User: An aspartate sits among the aromatic and leucine side chains of a mostly helical site on my target, a bacterial DUF309 domain-containing protein. What does a nanobody need there?

Target: MSAPVPTTDPGFPAQWLELAEGICERFYEEFPDHDERYGERGRAYCAHDNAYLVAWLVDALGLAGHASFARNVSWLRGLLEARNFPMEAFRRNLTLVGDAVTRVRPDDAETIARLVAAAGES

Starting nanobody: EVQLQASGGGFVQPGGSLRLSCAASGYNLSNFPIGWFRQAPGKEREFVSAIMNIGGVTTYYADSVKGRFTISRDNSKNTVYLQMNSLRAEDTATYYCAPAFGFFSGYDADDYDYWGQGTQVTVSS

This is the structural model for those sequences.
Amino acid sequence: MSAPVPTTDPGFPAQWLELAEGICERFYEEFPDHDERYGERGRAYCAHDNAYLVAWLVDALGLAGHASFARNVSWLRGLLEARNFPMEAFRRNLTLVGDAVTRVRPDDAETIARLVAAAGES
Amino acid sequence: EVQLQASGGGFVQPGGSLRLSCAASGYNLSNFPIGWFRQAPGKEREFVSAIMNIGGVTTYYADSVKGRFTISRDNSKNTVYLQMNSLRAEDTATYYCAPAFGFFSGYDADDYDYWGQGTQVTVSS
């Protein structure tokens, strides 16, 4: 493969990038074999991808509406599934996203749990 | 499965212009990072450009195309564009659009659903 897509996006709020980095630290603690499978590139993109997942969940709590998270995740899941990304790891990553957003949006905890559960189910 | 479709390729003389389009039927691209990649015969696939939409619009370009190519997004048409100006023979390649997500950094290059068939750009006099 040629050079990867850049992983830096200065348009993200710093708080969302910090949440994404924390999600990735926990993800790799739970799935350490992903270092071997996807290498350093996989780690670099983990924070990138999770910043999008955080943003999608936050947007769903606001103007984009609750259904938007499941729609975006469904497309991403289909893409990853076709490429044999481990779906159990993906579903666990979604839970980590929900936990992270809940820490900064505790009043939305029940709604977040519902959105994450719906997105994780087919 | 969702498949991104690249189109708009063709034959053009050096110095000419083309605009490529990337669309997905039934899916809203406004929330997804989209990248353009190209592969010339006998060469590895390489990054060309990307557009990132979370938090604002951020664009990236490979050094070889900066100042000549412009990536853009038209939400009313659910389409990402690559405007290619000042084309050179070395820009001859098949061009692909794809999601710019990195979880699957070890993807297989022959994954048809990910890359699709692309669109051919040929720059020759």
């Amino acid at each position: 493969m040629s050079a990867p897509v850049p992983t830096t996006d200065p348009g993200f709020p710093a708080q969302w990038l910090e949440l994404a980095e924390g999600i990735c630290e926990r993800f790799y603690e739970e799935f350490p074999d992903h270092d071997e499978r996807y290498g350093e590139r996989g780690r670099a993109y983990c924070a990138h991808d999770n910043a999008y997942l955080v943003a999608w969940l936050v947007d769903a709590l606001g103007l984009a509406g609750h259904a938007s998270f499941a729609r975006n995740v469904s497309w991403l899941r289909g893409l990853l599934e076709a490429r044999n990304f481990p779906m159990e790891a993906f579903r666990r990553n979604l839970t980590l996203v929900g936990d992270a957003v809940t820490r900064v949006r505790p009043d939305d905890a029940e709604t977040i749990a519902r959105l994450v559960a719906a997105a994780g189910e087919s | 499965e969702v498949q991104l479709q690249a189109s708009g390729g063709g034959f053009v003389q050096p110095g000419g212009s083309l605009r490529l389009s990337c669309a997905a039927s039934g899916y809203n691209l406004s929330n997804f990072p989209i990248g353009w990649f190209r592969q010339a015969p006998g060469k590895e696939r390489e990054f060309v450009s990307a557009i990132m939409n979370i938090g604002g619009v951020t664009t990236y370009y490979a050094d070889s195309v900066k100042g000549r190519f412009t990536i853009s997004r038209d939400n009313s048409k659910n389409t990402v564009y690559l405007q290619m100006n000042s084309l050179r023979a070395e820009d001859t390649a098949t061009y692909y659009c794809a999601p710019a997500f990195g979880f699957f950094s070890g993807y297989d290059a022959d994954d048809y659903d990910y890359w699709g068939q692309g669109t051919q750009v040929t720059v020759s006099s």

Model: That residue, target Asp49, hydrogen-bonds to the nanobody's CDR3 backbone, while target Trp75 meets CDR1, CDR3 and the framework. All structures and binding effects here are computed, not measured. Each step is compared with the incumbent, the best design so far.

User: Binder Ala100, in CDR3, only grazes target Val5 and His48. What does Ala100Phe do?

Model: Predicted affinity increases greatly, making this the incumbent. The ring lies against target Ala3, Pro4, Pro6 and Tyr45, probably filling space between the N-terminal tail and a helix.

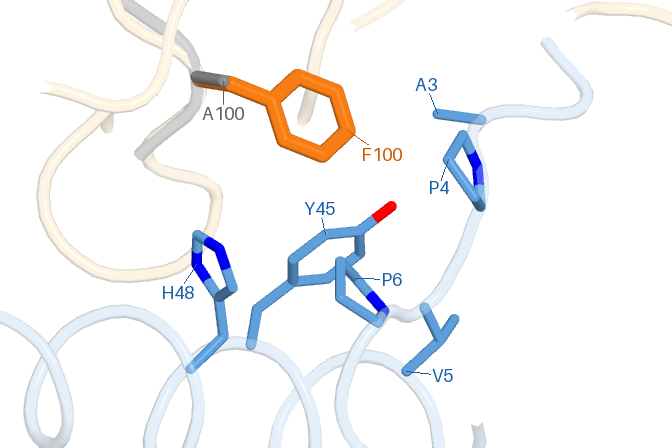
Ala100Phe beside target Pro4, Pro6 and Tyr45, with the old side chain gray, the new orange and target residues blue. Each close-up shows one of several predicted models, with close polar atoms joined by dashes; the description keeps to bonds found in a majority of the models.

User: Gly106 in CDR3 has no lasting target contact. What about Gly106Pro?

Model: The calculation strongly disfavors it and finds no reliable binding arrangement. Proline may forbid a backbone shape the loop needs.

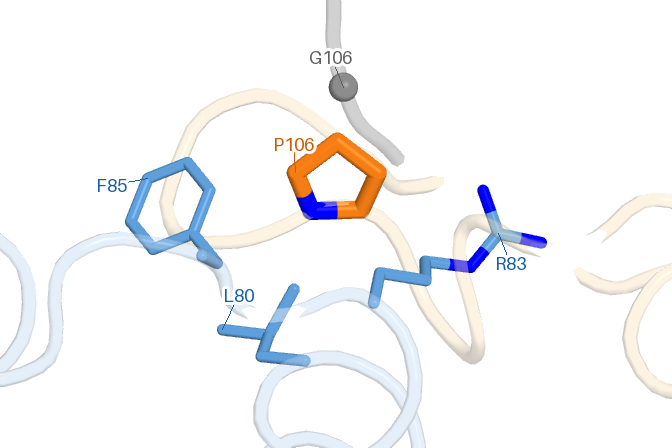
Gly106Pro overlaid on the earlier pose, near target Leu80, Arg83 and Phe85.

User: CDR3's Phe101 touches target Asp49, Tyr52, Trp56 and Leu76. And Phe101His?

Model: It ranks far worse, and the binder cannot be placed with confidence. Histidine is probably too polar for this largely hydrophobic pocket.

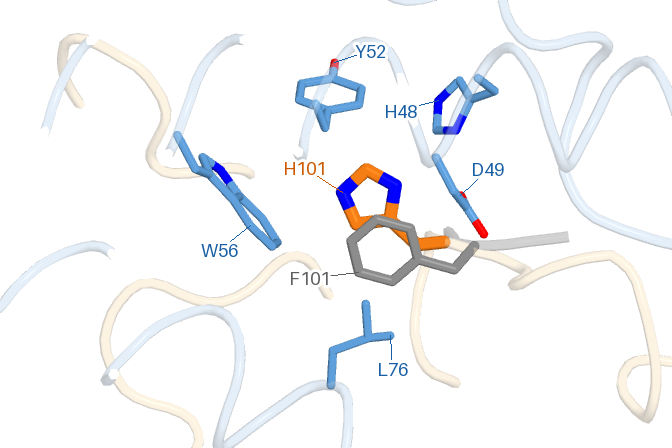
Phe101His among target Asp49, Tyr52, Trp56 and Leu76.

User: Pro99 in CDR3 rests on target Trp75 and Leu79. How does Pro99Gly fare?

Model: It is expected to reduce affinity sharply. No dependable complex emerges, perhaps because glycine removes both packing surface and backbone restraint.

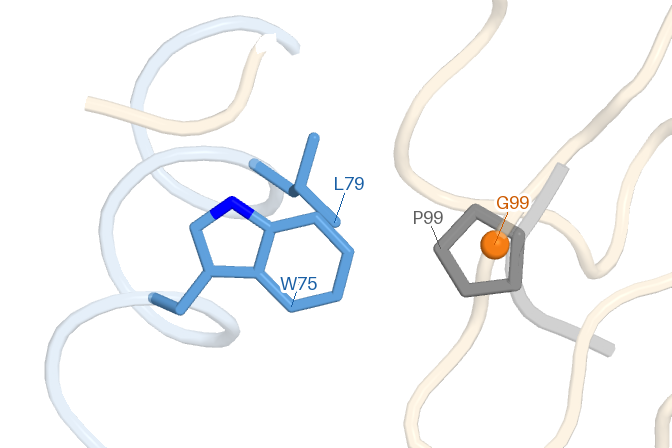
Pro99Gly overlaid on the earlier pose, with target Trp75 and Leu79.

User: CDR3's Tyr114 lies against target Leu79 and Arg83. What of Tyr114Leu?

Model: Predicted affinity is about level, so tyrosine stays. Leucine keeps both partners and adds target Ala82, suggesting that the ring and hydroxyl are dispensable.

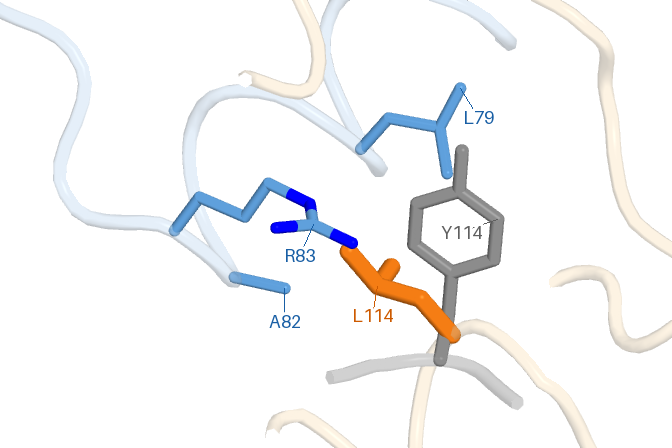
Tyr114Leu beside target Leu79, Ala82 and Arg83.

User: Back at binder Phe101, in the pocket lined by target Tyr52 and Trp56, what does Phe101Leu give?

Model: It ranks about the same, and the incumbent stands. Leucine loses target Trp56 but holds Asp49, Tyr52 and Leu76. Taken with histidine, this implies that hydrophobicity matters more than aromaticity here.

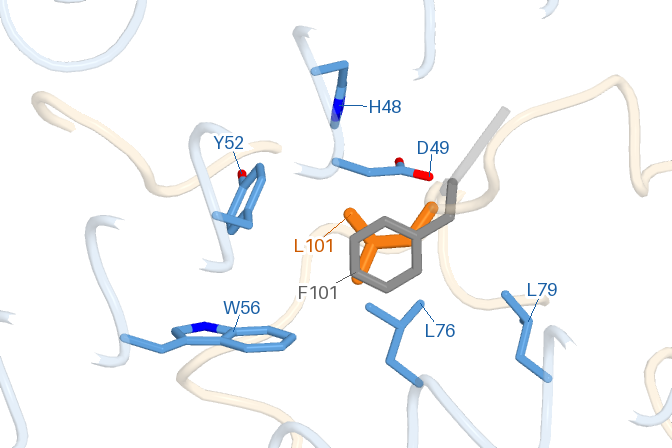
Phe101Leu among target Asp49, Tyr52, Trp56 and Leu76.

User: Binder Phe100 spans the target's tail and Tyr45. What happens with Phe100Met?

Model: Predicted affinity decreases steeply. Methionine merely brushes target Ala3, Pro4, His48 and Asp49. Like alanine, it lacks the broad, flat face that seems to suit these prolines and the tyrosine.

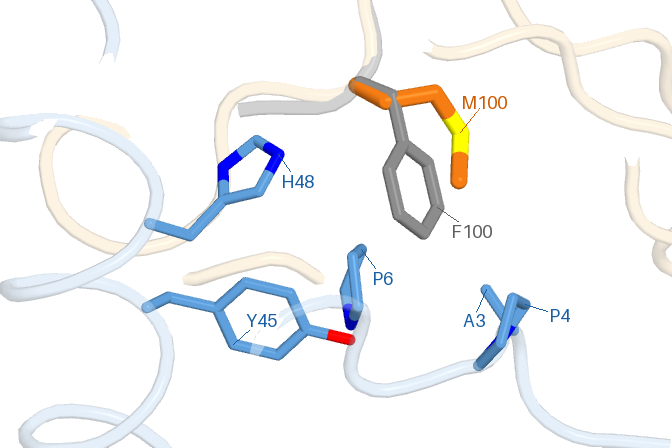
Phe100Met near target Ala3, Pro4, Pro6 and Tyr45.

User: And Gly106Val, at the CDR3 glycine without a steady partner?

Model: This ranks far worse, with no trustworthy pose. Valine and proline both restrict the backbone, so the loop may need glycine's freedom or small size. Target contacts alone don't explain it.

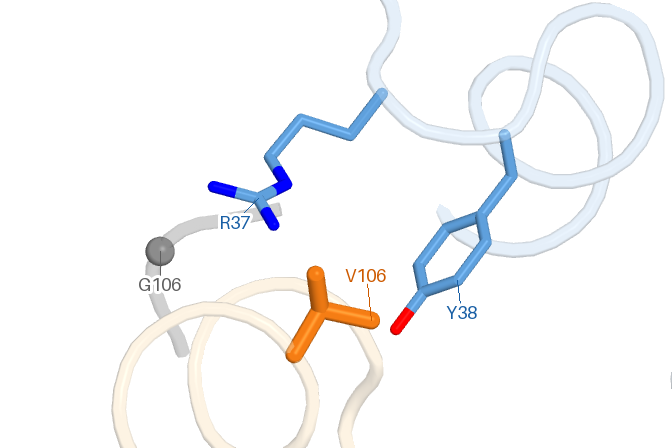
Gly106Val overlaid on the earlier pose, near target Arg37 and Tyr38.

User: What about Pro99Val, where the binder's proline meets target Trp75 and Leu79?

Model: It is heavily disfavored by the calculation, and the binder's placement becomes uncertain. Since neither flexible glycine nor hydrophobic valine substitutes, proline's ring probably sets the shape of CDR3's base.

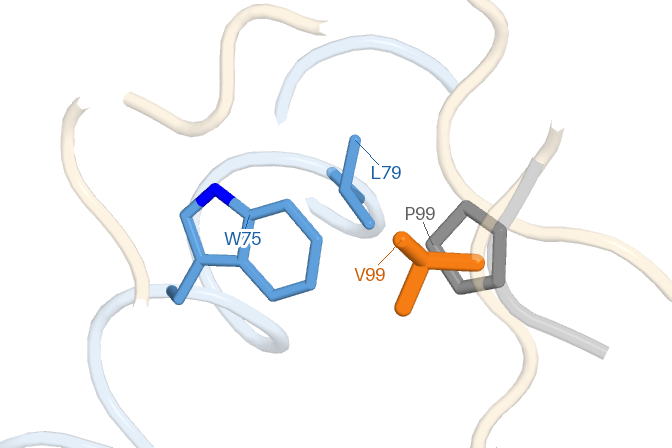
Pro99Val overlaid on the earlier pose, with target Trp75 and Leu79.

User: Ile54 in CDR2 contacts target Phe12, Pro13, Trp16, Ala51, Tyr52 and Ala55. How does Ile54Phe compare?

Model: Binding is predicted to be essentially unchanged, so isoleucine remains. The ring keeps those partners except Ala55, and binder Asn53 gains packing against target Tyr52. The patch apparently accepts extra bulk without rewarding it.

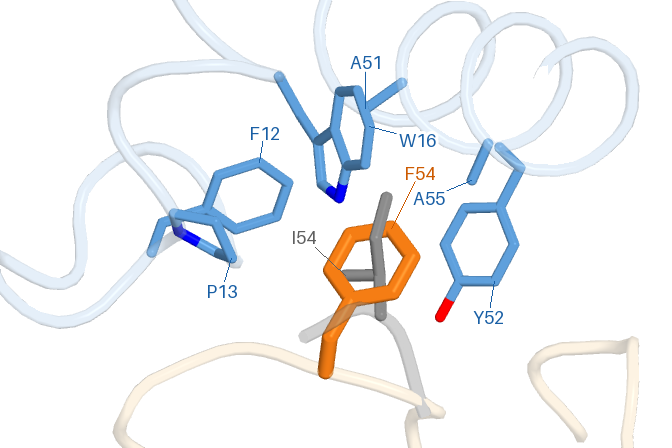
Ile54Phe among target Phe12, Pro13, Trp16 and Tyr52.

User: CDR1's Phe32 sits against target Trp56, Asn72 and Trp75. What follows from Phe32Val?

Model: The replacement is predicted to diminish binding. Valine reaches only Trp75, and binder Ser105 loses a backbone hydrogen bond to target Arg83. Valine is probably too short to bridge the tryptophans.

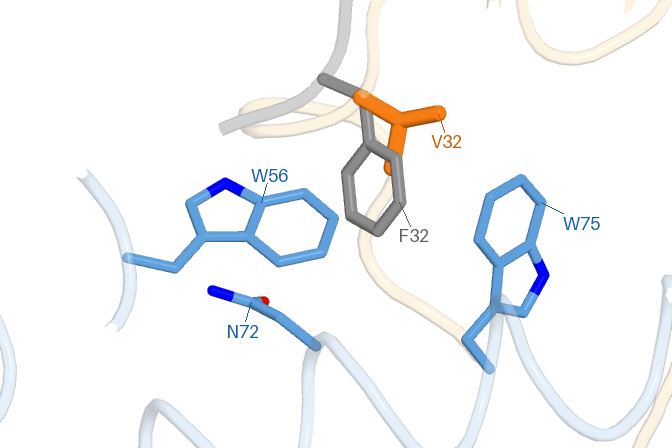
Phe32Val with target Trp56, Asn72 and Trp75.

User: Tyr107 in CDR3 leans on target Phe85. What does Tyr107Ile do?

Model: It is expected to enhance affinity and joins Ala100Phe in the incumbent. Isoleucine only skims target Met1, so its own contacts don't explain the gain. Removing the tyrosine may let neighboring CDR3 residues settle differently.

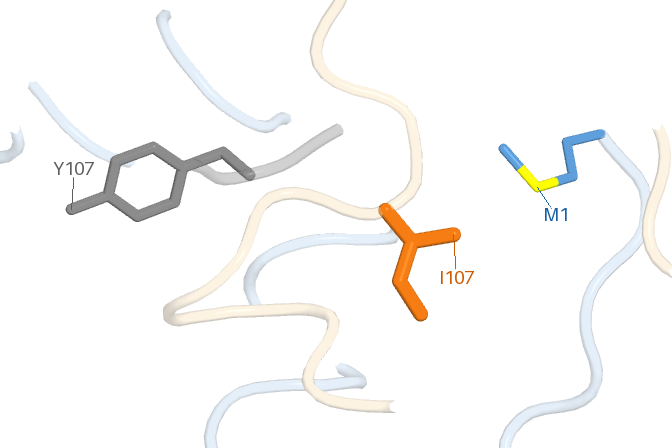
Tyr107Ile near target Met1, with the old binder overlaid on the new pose.

User: In this incumbent, CDR3's Phe103 touches target Phe27, Tyr28, Tyr45, Cys46 and Asp49. And Phe103Leu?

Model: It ranks worse. The backbone hydrogen bond to Asp49 survives, but leucine packs only against Tyr45. Binder Phe104 loses its own bond to Asp49 and trades target Leu53 for Cys46 and Phe85. The larger ring likely helps seat the whole loop.

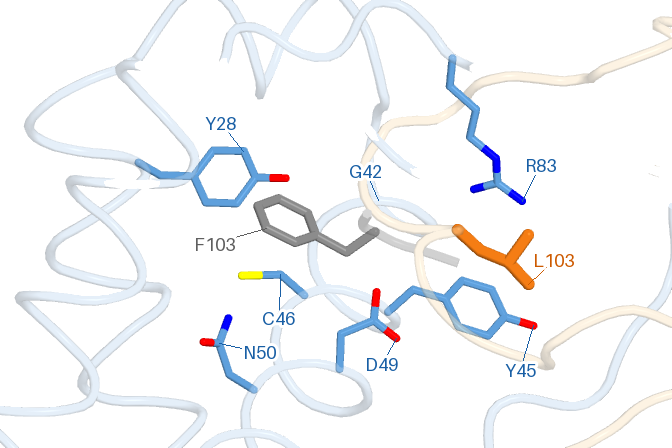
Phe103Leu among target Tyr28, Tyr45, Cys46 and Asp49.

User: Binder Ile54 occupies the patch around target Phe12, Trp16 and Tyr52. What about Ile54Thr?

Model: Predicted affinity decreases greatly. The pose shifts, threonine makes only glancing contact with target Gly11, and binder Met52 and Phe100 leave target Pro6. As phenylalanine is tolerated, this patch seems to require a sizable nonpolar group.

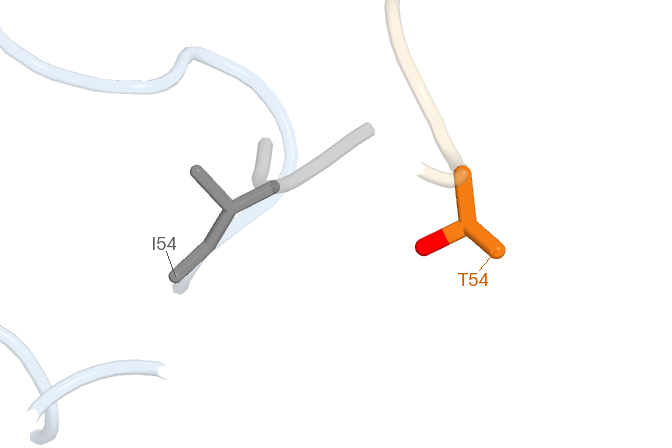
Ile54Thr with the old binder overlaid on the new pose and no target residue close enough to draw.

User: CDR3's Phe104 hydrogen-bonds through its backbone to target Asp49 and also meets Leu53, Leu76, Leu80, Phe90 and Asn93. How does Phe104Asn fare?

Model: The calculation strongly disfavors it. Asparagine lies against target Tyr38 instead, and binder Phe103 loses target Phe27, Tyr28 and Tyr45. Burying an amide among leucines is probably too costly.

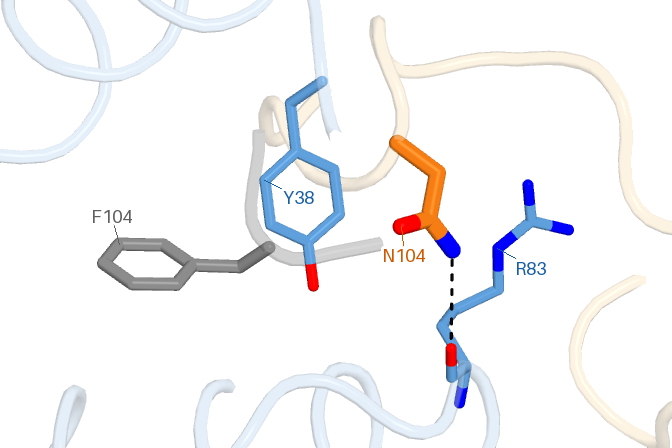
Phe104Asn near target Tyr38 and Arg83, with the old binder overlaid on the new pose.

User: And Phe104Met, starting from that same leucine-lined pocket?

Model: It is expected to reduce affinity, though less severely. Methionine also leaves the pocket, meeting target Tyr38 and Phe85, and binder Phe103 loses the same aromatic partners. Hydrophobicity alone seems insufficient without the ring's shape.

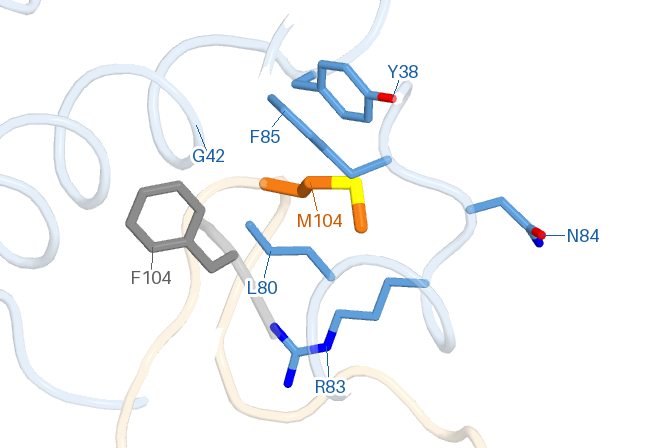
Phe104Met near target Tyr38 and Phe85, with the old binder overlaid on the new pose.

User: Pro33 in CDR1 rests against target His48 and Tyr52. What does Pro33Ser give?

Model: It ranks far worse. Serine hydrogen-bonds to both residues, but binder Leu4 and Leu29 lose target Trp75, and binder Phe32 loses target Asn72. Proline probably braces CDR1 in a way the new bonds cannot replace.

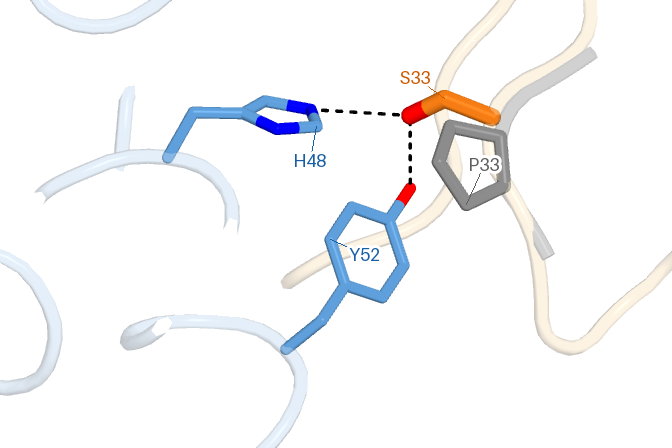
Pro33Ser beside target His48 and Tyr52.

User: Which design is best overall?

Model: Ala100Phe+Tyr107Ile, which ranks far better than the start and has a confidently predicted interface.

Its sequence: EVQLQASGGGFVQPGGSLRLSCAASGYNLSNFPIGWFRQAPGKEREFVSAIMNIGGVTTYYADSVKGRFTISRDNSKNTVYLQMNSLRAEDTATYYCAPFFGFFSGIDADDYDYWGQGTQVTVSS

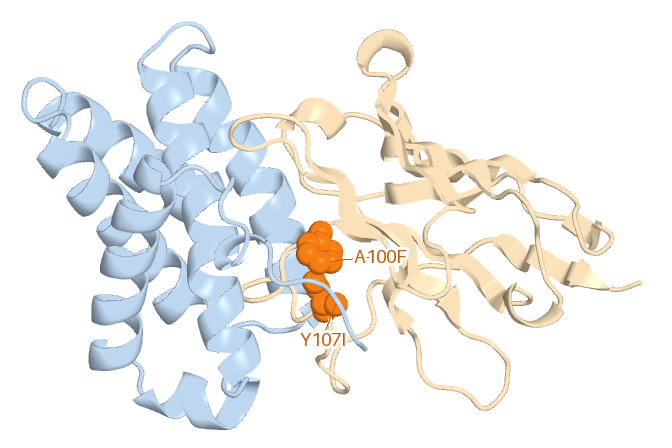
The final complex, with the target pale blue, the binder pale orange and the Ala100Phe+Tyr107Ile side chains as orange spheres.

User: So what does this target want from a binder?

Model: The predictions favor a CDR3 that offers backbone hydrogen bonds to target Asp49 and surrounds them with hydrophobic side chains. On the binder, that means phenylalanine at 100, 103 and 104, and phenylalanine or leucine at 101. Elsewhere they favor Phe32 across the target's tryptophans and isoleucine or phenylalanine at 54. Isoleucine is preferred to tyrosine at 107, while 114 accepts tyrosine or leucine.

They also favor keeping binder Pro33, Pro99 and Gly106, probably for loop shape. They argue against polar replacements at 54, 101 and 104, and against swapping the rings at 32, 100, 103 and 104 for slimmer side chains.